Minibinder design against a Salmoninae pyrin domain-containing protein

Target sequence: MIIVVFHCLDVSRSYNAWIGILRRLLATLEELVTDELKMFQWFLNQNVLEGFSSIPSSRLENADRQDTVDKMVETYGPEGAVKISLEILRKMDQNNLAENLIICP

Starting binder sequence: NNESLPPPDPRHLKTLLRAFKMERRKNRTPSRETRESWKRFLRAMLEAAKEIGDEELIKEIEELMKEIQ

Structure prediction before any mutation:
């Protein structure tokens, strides 16, 4: 997972990789309808995600898709945000979106 | 050059700057290699901020670069 993402974005290991990650995360969340976004955010608030702290409900209150990406990246870093998004999408049975998130264009 | 990177969105830069600050906060005693990596990151971000012309962002990045010295 992490290796595939960095391999695909290796033009500039720091800055360009981080920009690419932000764009890909936003594109992925834009594919979710409103109820799916709420479920995604619910998973971010849960304490049961392996290896990740939860994001408190107050930080996600009224968050749109871009806000949600911002909070994940700020909380987990860009690479962590990808990893947790994959976990959540798979739990939501959104396997096509999860696969698209890790595949380079 | 095979890459076509669109111009940076100011909001993306602001989000990355916040993420950078959080990563820096986790490492209060960075190695020389880490500080050099941080400087490279900030230089790239500064060039993007100058391309956009966001003077507040430019100033914020320059202040961070001074702190890392």
């Amino acid at each position: 997972m992490i290796i595939v993402v960095f391999h695909c974005l290796d033009v500039s290991r720091s800055y360009n990789a981080w920009i690419g990650i932000l764009r890909r995360l936003l594109a992925t969340l834009e594919e979710l309808v409103t109820d799916e976004l709420k479920m995604f955010q619910w998973f971010l608030n849960q304490n049961v995600l392996e290896g990740f702290s939860s994001i408190p409900s107050s930080r996600l209150e009224n968050a749109d898709r871009q806000d949600t990406v911002d909070k994940m990246v700020e909380t987990y870093g860009p690479e962590g945000a990808v990893k947790i998004s994959l976990e959540i999408l798979r739990k939501m049975d959104q396997n096509n979106l999860a696969e698209n998130l890790i595949i380079c264009p | 050059n095979n890459e076509s990177l669109p111009p940076p969105d100011p909001r993306h830069l602001k989000t990355l700057l916040r993420a950078f600050k959080m990563e820096r906060r986790k490492n209060r005693t960075p190695s020389r290699e880490t500080r050099e990596s941080w400087k490279r990151f900030l230089r790239a971000m500064l060039e993007a901020a100058k391309e956009i012309g966001d003077e507040e962002l430019i100033k914020e990045i320059e202040e961070l670069m001074k702190e890392i010295q």

The site on this pyrin domain-containing protein comprised loop residues R13 and S14 and the helical residues Y15, N16, W18, I19, L22, R23, Q66, D67, D70, V73, E74, T75 and P78. It offered a hydrophobic patch bordered by arginines and acidic side chains. The 69-residue binder met it with an N-terminal loop and its first two helices.

All complexes were modeled, and all binding outcomes were predicted from those models rather than measured. Each trial was built on and compared with the template, the best design up to that point.

In trial 1, following L16D, F20M and F41W, predicted affinity decreased sharply. The variant could not be placed reliably on the target. In the template, binder L16 in helix 1 lay against target Y15, W18, I19 and L22, and binder F41 in helix 2 against target S14, Y15 and W18, while binder F20 only grazed W18. Burying an aspartate in that hydrophobic patch was probably costly, though the other substitutions may have contributed.

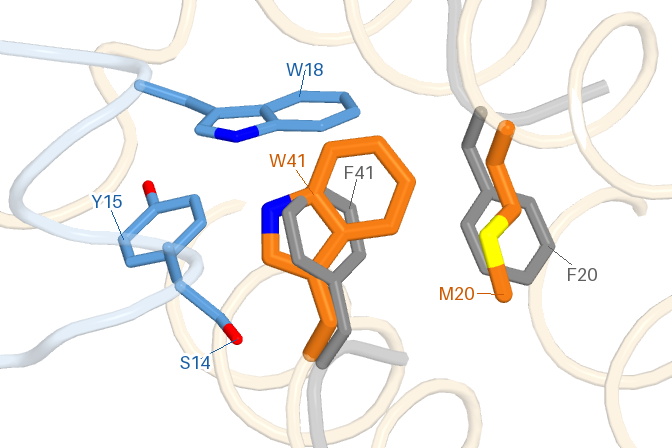
F41W and F20M laid onto the earlier design's pose near target S14, Y15 and W18, with old side chains gray, new ones orange and target residues blue. In every panel, a dashed line is a polar contact in that particular model; a bond that most other predictions lack is treated as absent in the text.

Given P6I and M22S in trial 2, the model expected essentially unaltered binding. In the binder's loop, I6 still touched target R23 but lacked the backbone hydrogen bond that P6 had made to it. Binder M22 in helix 1 had been marginal to the interface. Elsewhere, binder R11 gained a hydrogen bond to target Q66 and binder A48 a contact with target Y15, perhaps offsetting the loss.

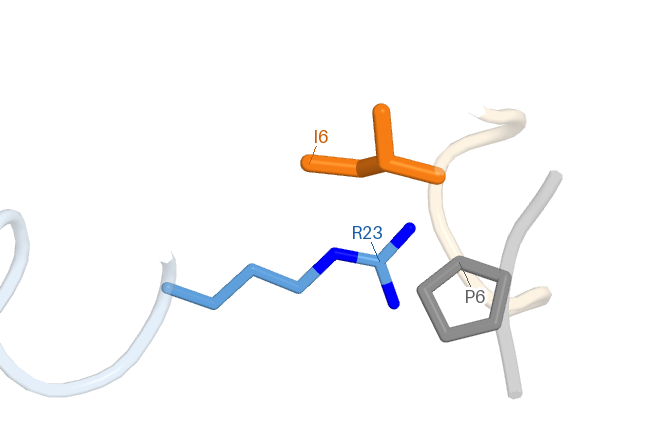
P6I beside target R23.

For trial 3, modeling suggested that upon P8E, L13S and E23I the binder lost affinity. No dependable pose emerged. Binder L13 in helix 1 had rested against target Y15, whereas binder P8 and E23 had only brushed the target. A small, polar serine may have covered the tyrosine ring poorly, but its effect was not isolated.

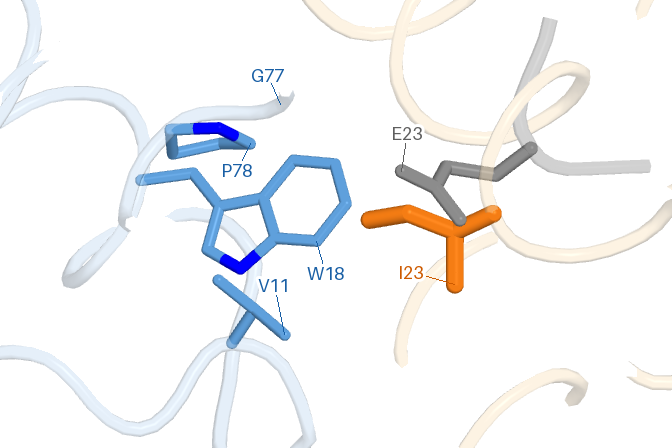
E23I with target V11, W18, G77 and P78.

With M22S, A44R and A48P present in trial 4, the binder's predicted grip stayed about the same. In helix 2, binder R44 kept the alanine's contact with target Y15 and also reached target S12, while binder P48 remained at the fringe of Y15. Position 44 apparently had room for a long side chain, without evident benefit.

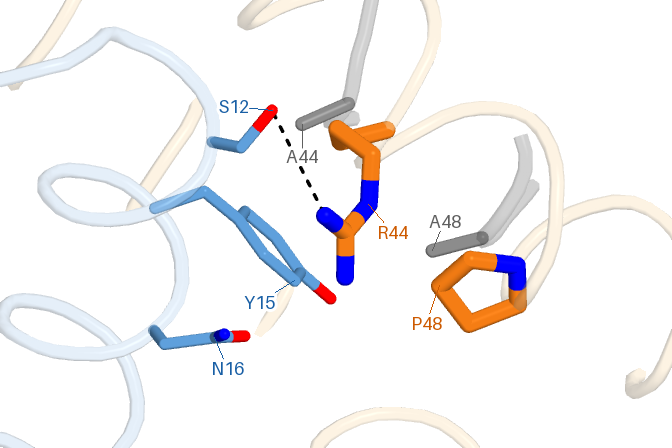
A44R and A48P near target S12, Y15 and N16.

In trial 5, E3L, L5V and F41H rendered the binder far less potent at binding in the prediction. Its position on the target became uncertain. Binder loop residues E3 and L5 had made little or no contact, so suspicion fell on position 41, where histidine may have been a poor replacement for the phenyl ring against target Y15 and W18.

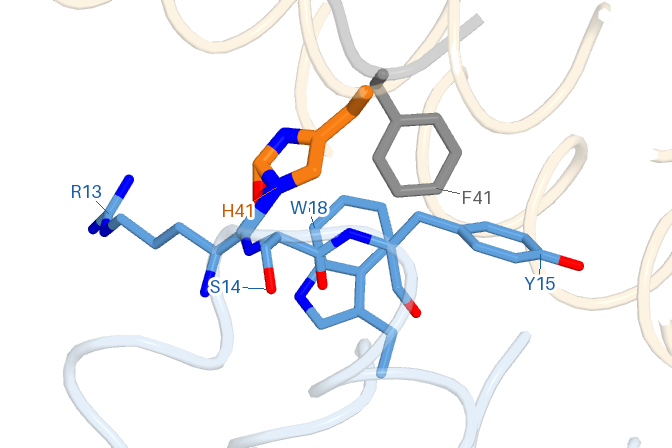
F41H with target R13, S14, Y15 and W18.

Following L16M, F41A and A44K in trial 6, computed affinity fell steeply. The model found no convincing complex. All three binder positions had touched target Y15, and L16 and F41 had also met target W18. Alanine would leave much of the phenylalanine's space empty, and flexible methionine might fit less snugly than leucine, but their effects could not be separated.

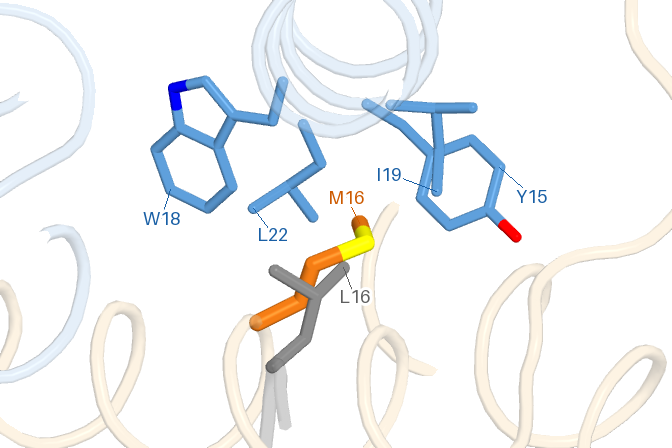
L16M among target Y15, W18, I19 and L22.

Given A19N and S37D in trial 7, the model expected diminished binding. Binder A19 in helix 1 had sat against target W18, whereas N19 only skimmed target W18, V73, G77 and P78. Binder position 37 in helix 2 made no lasting contact as serine or aspartate. The largely nonpolar pocket around position 19 probably suited a methyl group better than an amide.

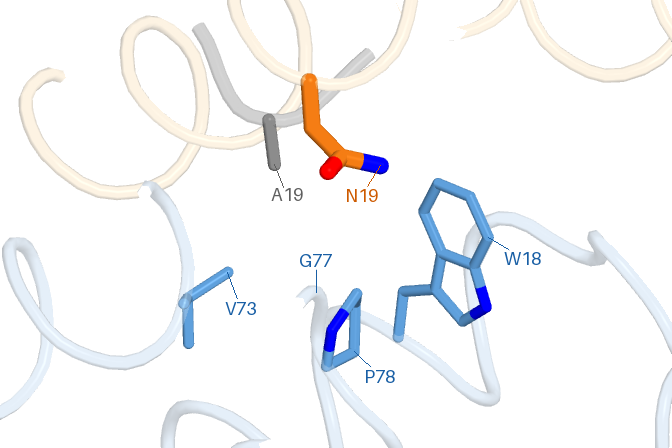
A19N near target W18, V73, G77 and P78.

For trial 8, modeling suggested that upon E3F, L5I and M45N the binder lost much of its affinity. No trustworthy pose was obtained. Binder M45 in helix 2 had lain against target Y15, and the shorter, polar asparagine plausibly removed that hydrophobic cover. The loop substitutions could not be excluded as causes.

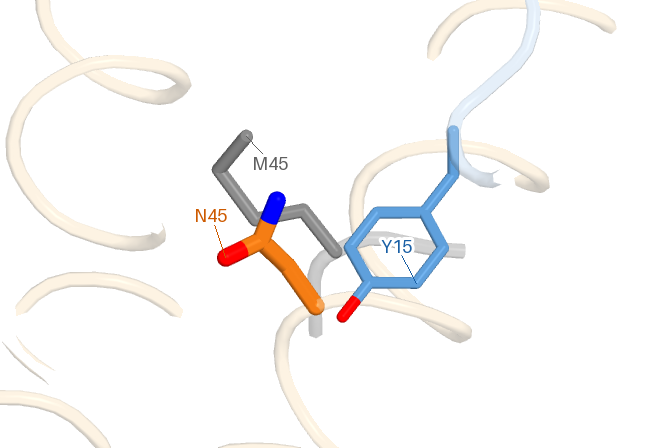
M45N beside target Y15.

With S37E, F41N and I61V present in trial 9, the binder's hold was predicted to tighten greatly. Binder E37 formed a salt bridge with target R13, a reach the shorter aspartate had not shown. Binder N41 gave up the ring's packing against target Y15 but hydrogen-bonded to the backbone of target R13 and Y15, while still touching S14 and W18. Binder V61, in helix 3, stayed away from the target. The new polar anchors probably outweighed the loss of the contact between binder L13 and target Y15 and of the hydrogen bond between binder P6 and target R23. This variant became the template.

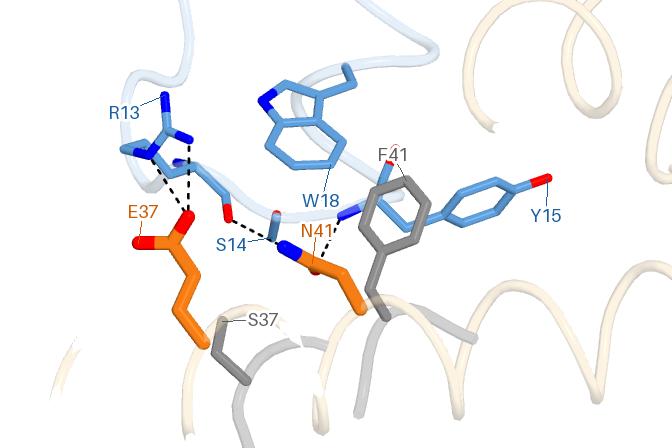
F41N and S37E with target R13, S14, Y15 and W18.

In trial 10, L5Y, L16R and R18E made the binder a much weaker predicted partner for the target. The model could not settle on a binding mode. Binder R16 would bring a charge into the hydrophobic patch, as aspartate had, and binder E18 replaced a salt bridge to target E74 with a like charge. Either could account for the result.

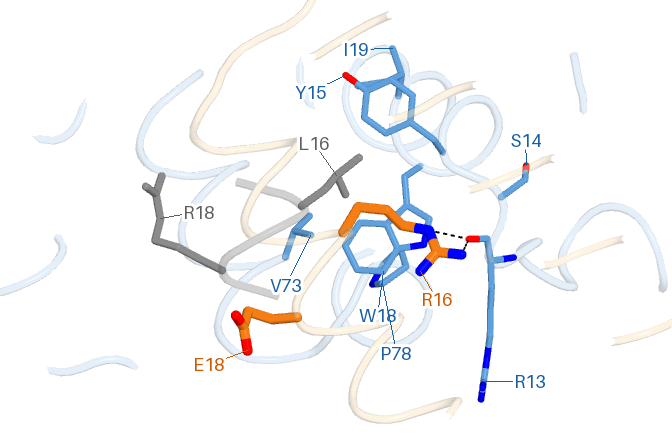
L16R and R18E with target R13, S14, Y15, W18, I19, V73 and P78.

Following R11A and E23L in trial 11, predicted affinity dropped markedly. No reliable pose remained. Both substitutions removed salt bridges from helix 1: binder R11 had paired with target D67 and D70, and binder E23, in this template, with target R13. Charge pairing at the rim of the site therefore seemed important.

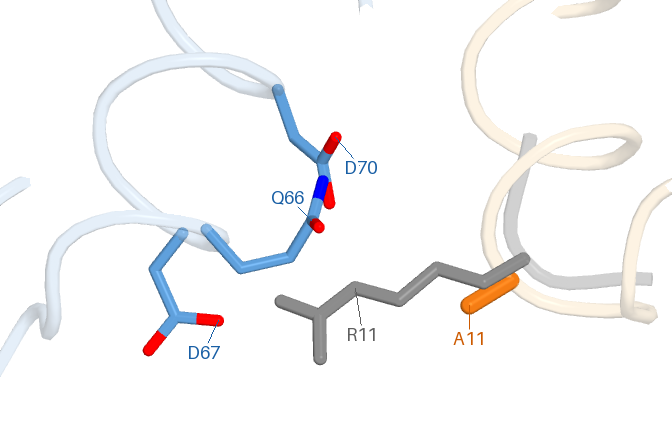
R11A near target Q66, D67 and D70.

Given P6I, H12E and N41F in trial 12, the model expected little change in binding. Binder E12 in helix 1 kept the histidine's contacts with target I19 and L22 and added a salt bridge to target R23, which also gained hydrogen bonds to the backbone of binder I6 and P7. Binder F41 restored packing against target Y15 at the expense of the asparagine's hydrogen bonds. Gains and losses may have canceled.

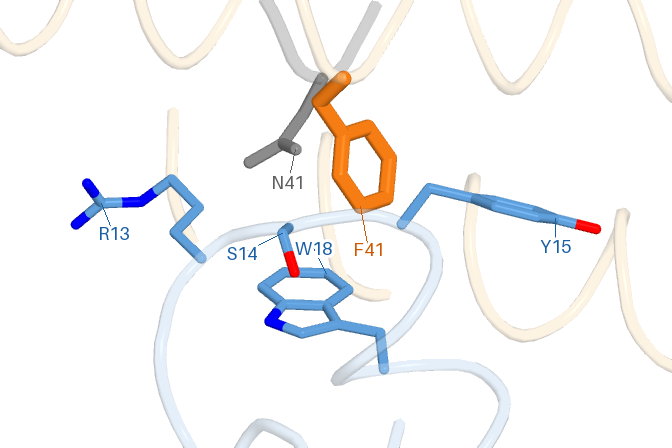
N41F with target R13, S14, Y15 and W18.

For trial 13, modeling suggested that upon P8A, H12E and F20M the binder gained affinity. Binder E12 again paired with target R23, as did the backbone of binder P6 and P7 through hydrogen bonds, this time with binder N41 retained. Binder M20 settled against target W18, where F20 had made no consistent contact in the template, and binder A8 touched the target only lightly. The salt bridge and the added cover on the tryptophan were both plausible contributors. These substitutions were carried forward.

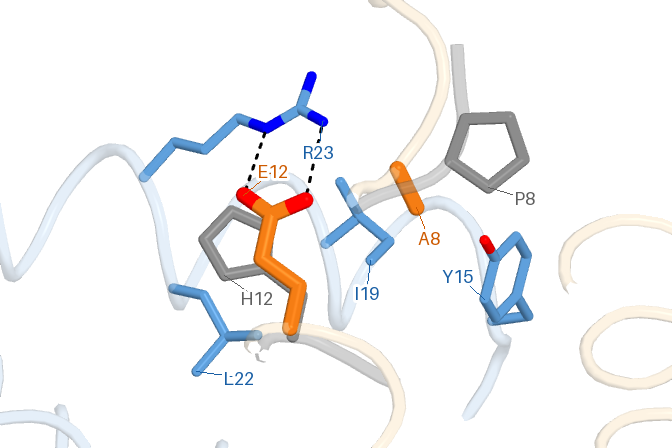
H12E and P8A near target Y15, I19, L22 and R23.

With P6V, N41F and E62R present in trial 14, the predicted hold was roughly unchanged. The backbone of binder V6 hydrogen-bonded to target Y15 and N16 instead of R23, and neighboring binder S4 and L5 also engaged the target. Binder F41 again lacked the asparagine's hydrogen bonds, and binder R62 was off the interface. A better-seated loop may have compensated for the change in helix 2.

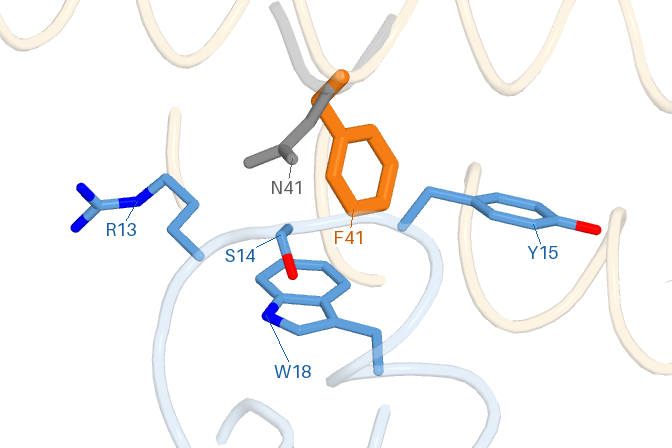
N41F beside target R13, S14, Y15 and W18.

In trial 15, W38R and N41F left the binder less potent at binding, according to the model. Binder W38 in helix 2 had grazed target R13, and R38 made no stable contact. Binder F41 once more traded hydrogen bonds for packing, here without new loop contacts to compensate. Losing the tryptophan might also have unsettled the binder's own fold.

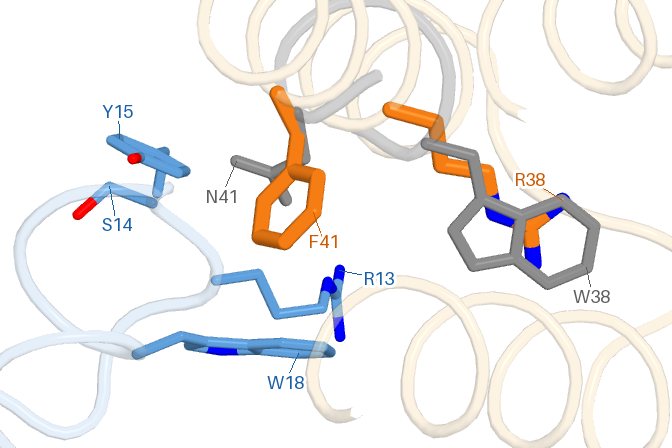
N41F and W38R with target R13, S14, Y15 and W18.

Following P6V, R18H and M20L in trial 16, predicted affinity was approximately maintained. The pose shifted. Binder H18 lost the salt bridge to target E74 but hydrogen-bonded to target D70, and binder L20 covered target W18 as methionine had. Binder V6 kept the backbone bond to target R23. New hydrogen bonds from the binder's loop to target N16 and Q66 may have made up for losses that included the salt bridge between binder R11 and target D70.

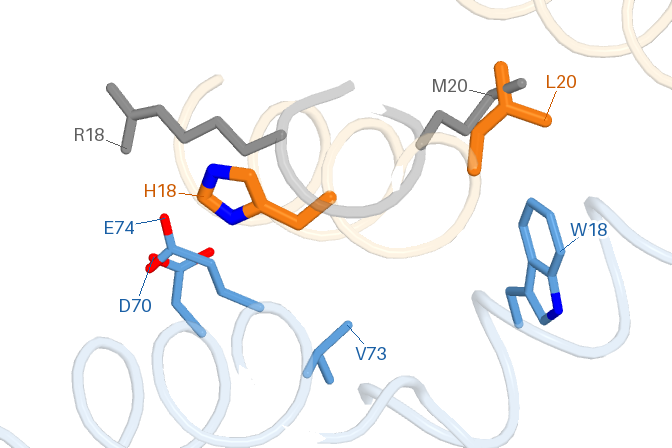
R18H and M20L near target W18, D70, V73 and E74.

Given E12Q, E23L and E37R in trial 17, the model expected poorer binding. Neutral binder Q12 lost the salt bridge to target R23. Binder L23 touched target W18 but could not pair with target R13, and binder R37 put a positive charge beside that arginine. Together the results suggested that the target's arginines favored acidic partners.

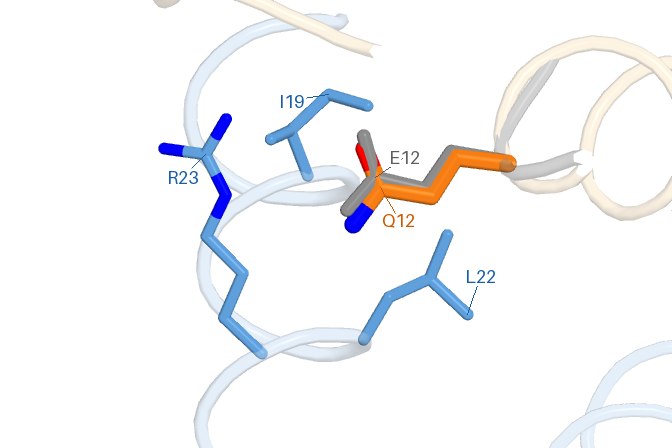
E12Q with target I19, L22 and R23.

For trial 18, modeling suggested that upon S4G and P6V the binder gained affinity. Binder G4 made a backbone hydrogen bond to target N16, where S4 had been unengaged. Binder V6 exchanged the bond to target R23 for backbone bonds to target Y15 and N16 and nestled against N16 and I19, while binder L5 met Y15. Valine supplies a backbone NH that proline lacks, and glycine may have helped the loop bend into place. P6V had given no net gain in other combinations, so it could not be credited alone. Both substitutions were kept.

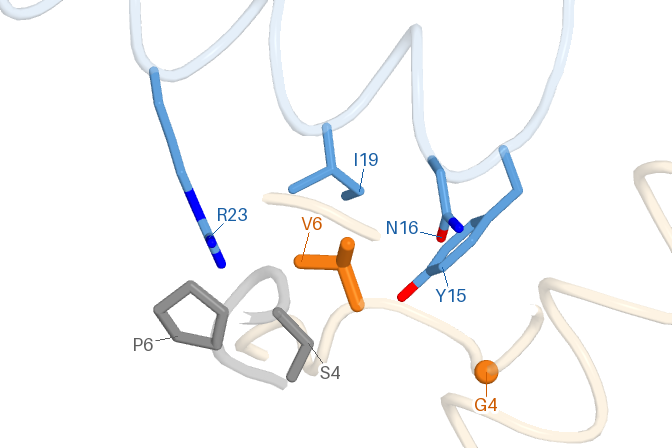
P6V and S4G near target Y15, N16, I19 and R23, with the old binder laid onto the new pose.

The trial 18 variant was the best overall, with a confidently modeled interface and far stronger predicted binding than the start. It carried S4G, P6V, P8A, H12E, F20M, S37E, F41N and I61V.

Final binder sequence: NNEGLVPADPRELKTLLRAMKMERRKNRTPSRETREEWKRNLRAMLEAAKEIGDEELIKEVEELMKEIQ

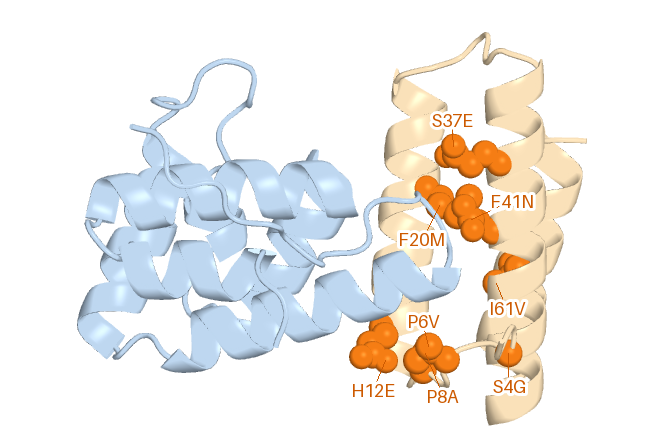
The whole final complex, with the target pale blue, the binder pale orange and side chains that differ from the start as orange spheres.

Overall, the predictions favored a nonpolar center ringed by matched charges. Target Y15, W18, I19, L22 and V73 were covered by leucine at binder position 16, small alanine at 19, methionine or leucine at 20, and methionine at 45. At the rim, they favored binder R11 against target D67 and D70, binder R18 against target E74 (with histidine tolerated in one combination), glutamate at binder 12 against target R23, and glutamates at binder 23 and 37 against target R13. Asparagine at binder 41 suited the target backbone at R13 and Y15, although phenylalanine remained workable, and a loop with binder G4 and V6 lay well along target Y15 and N16.

The predictions disfavored charge at binder 16, polar residues at 13, 19 and 45, tryptophan, histidine or alanine at 41, removal of the rim's salt bridges without compensation, and like charges facing target R13 or E74. Because every trial combined substitutions, these preferences remained inferences.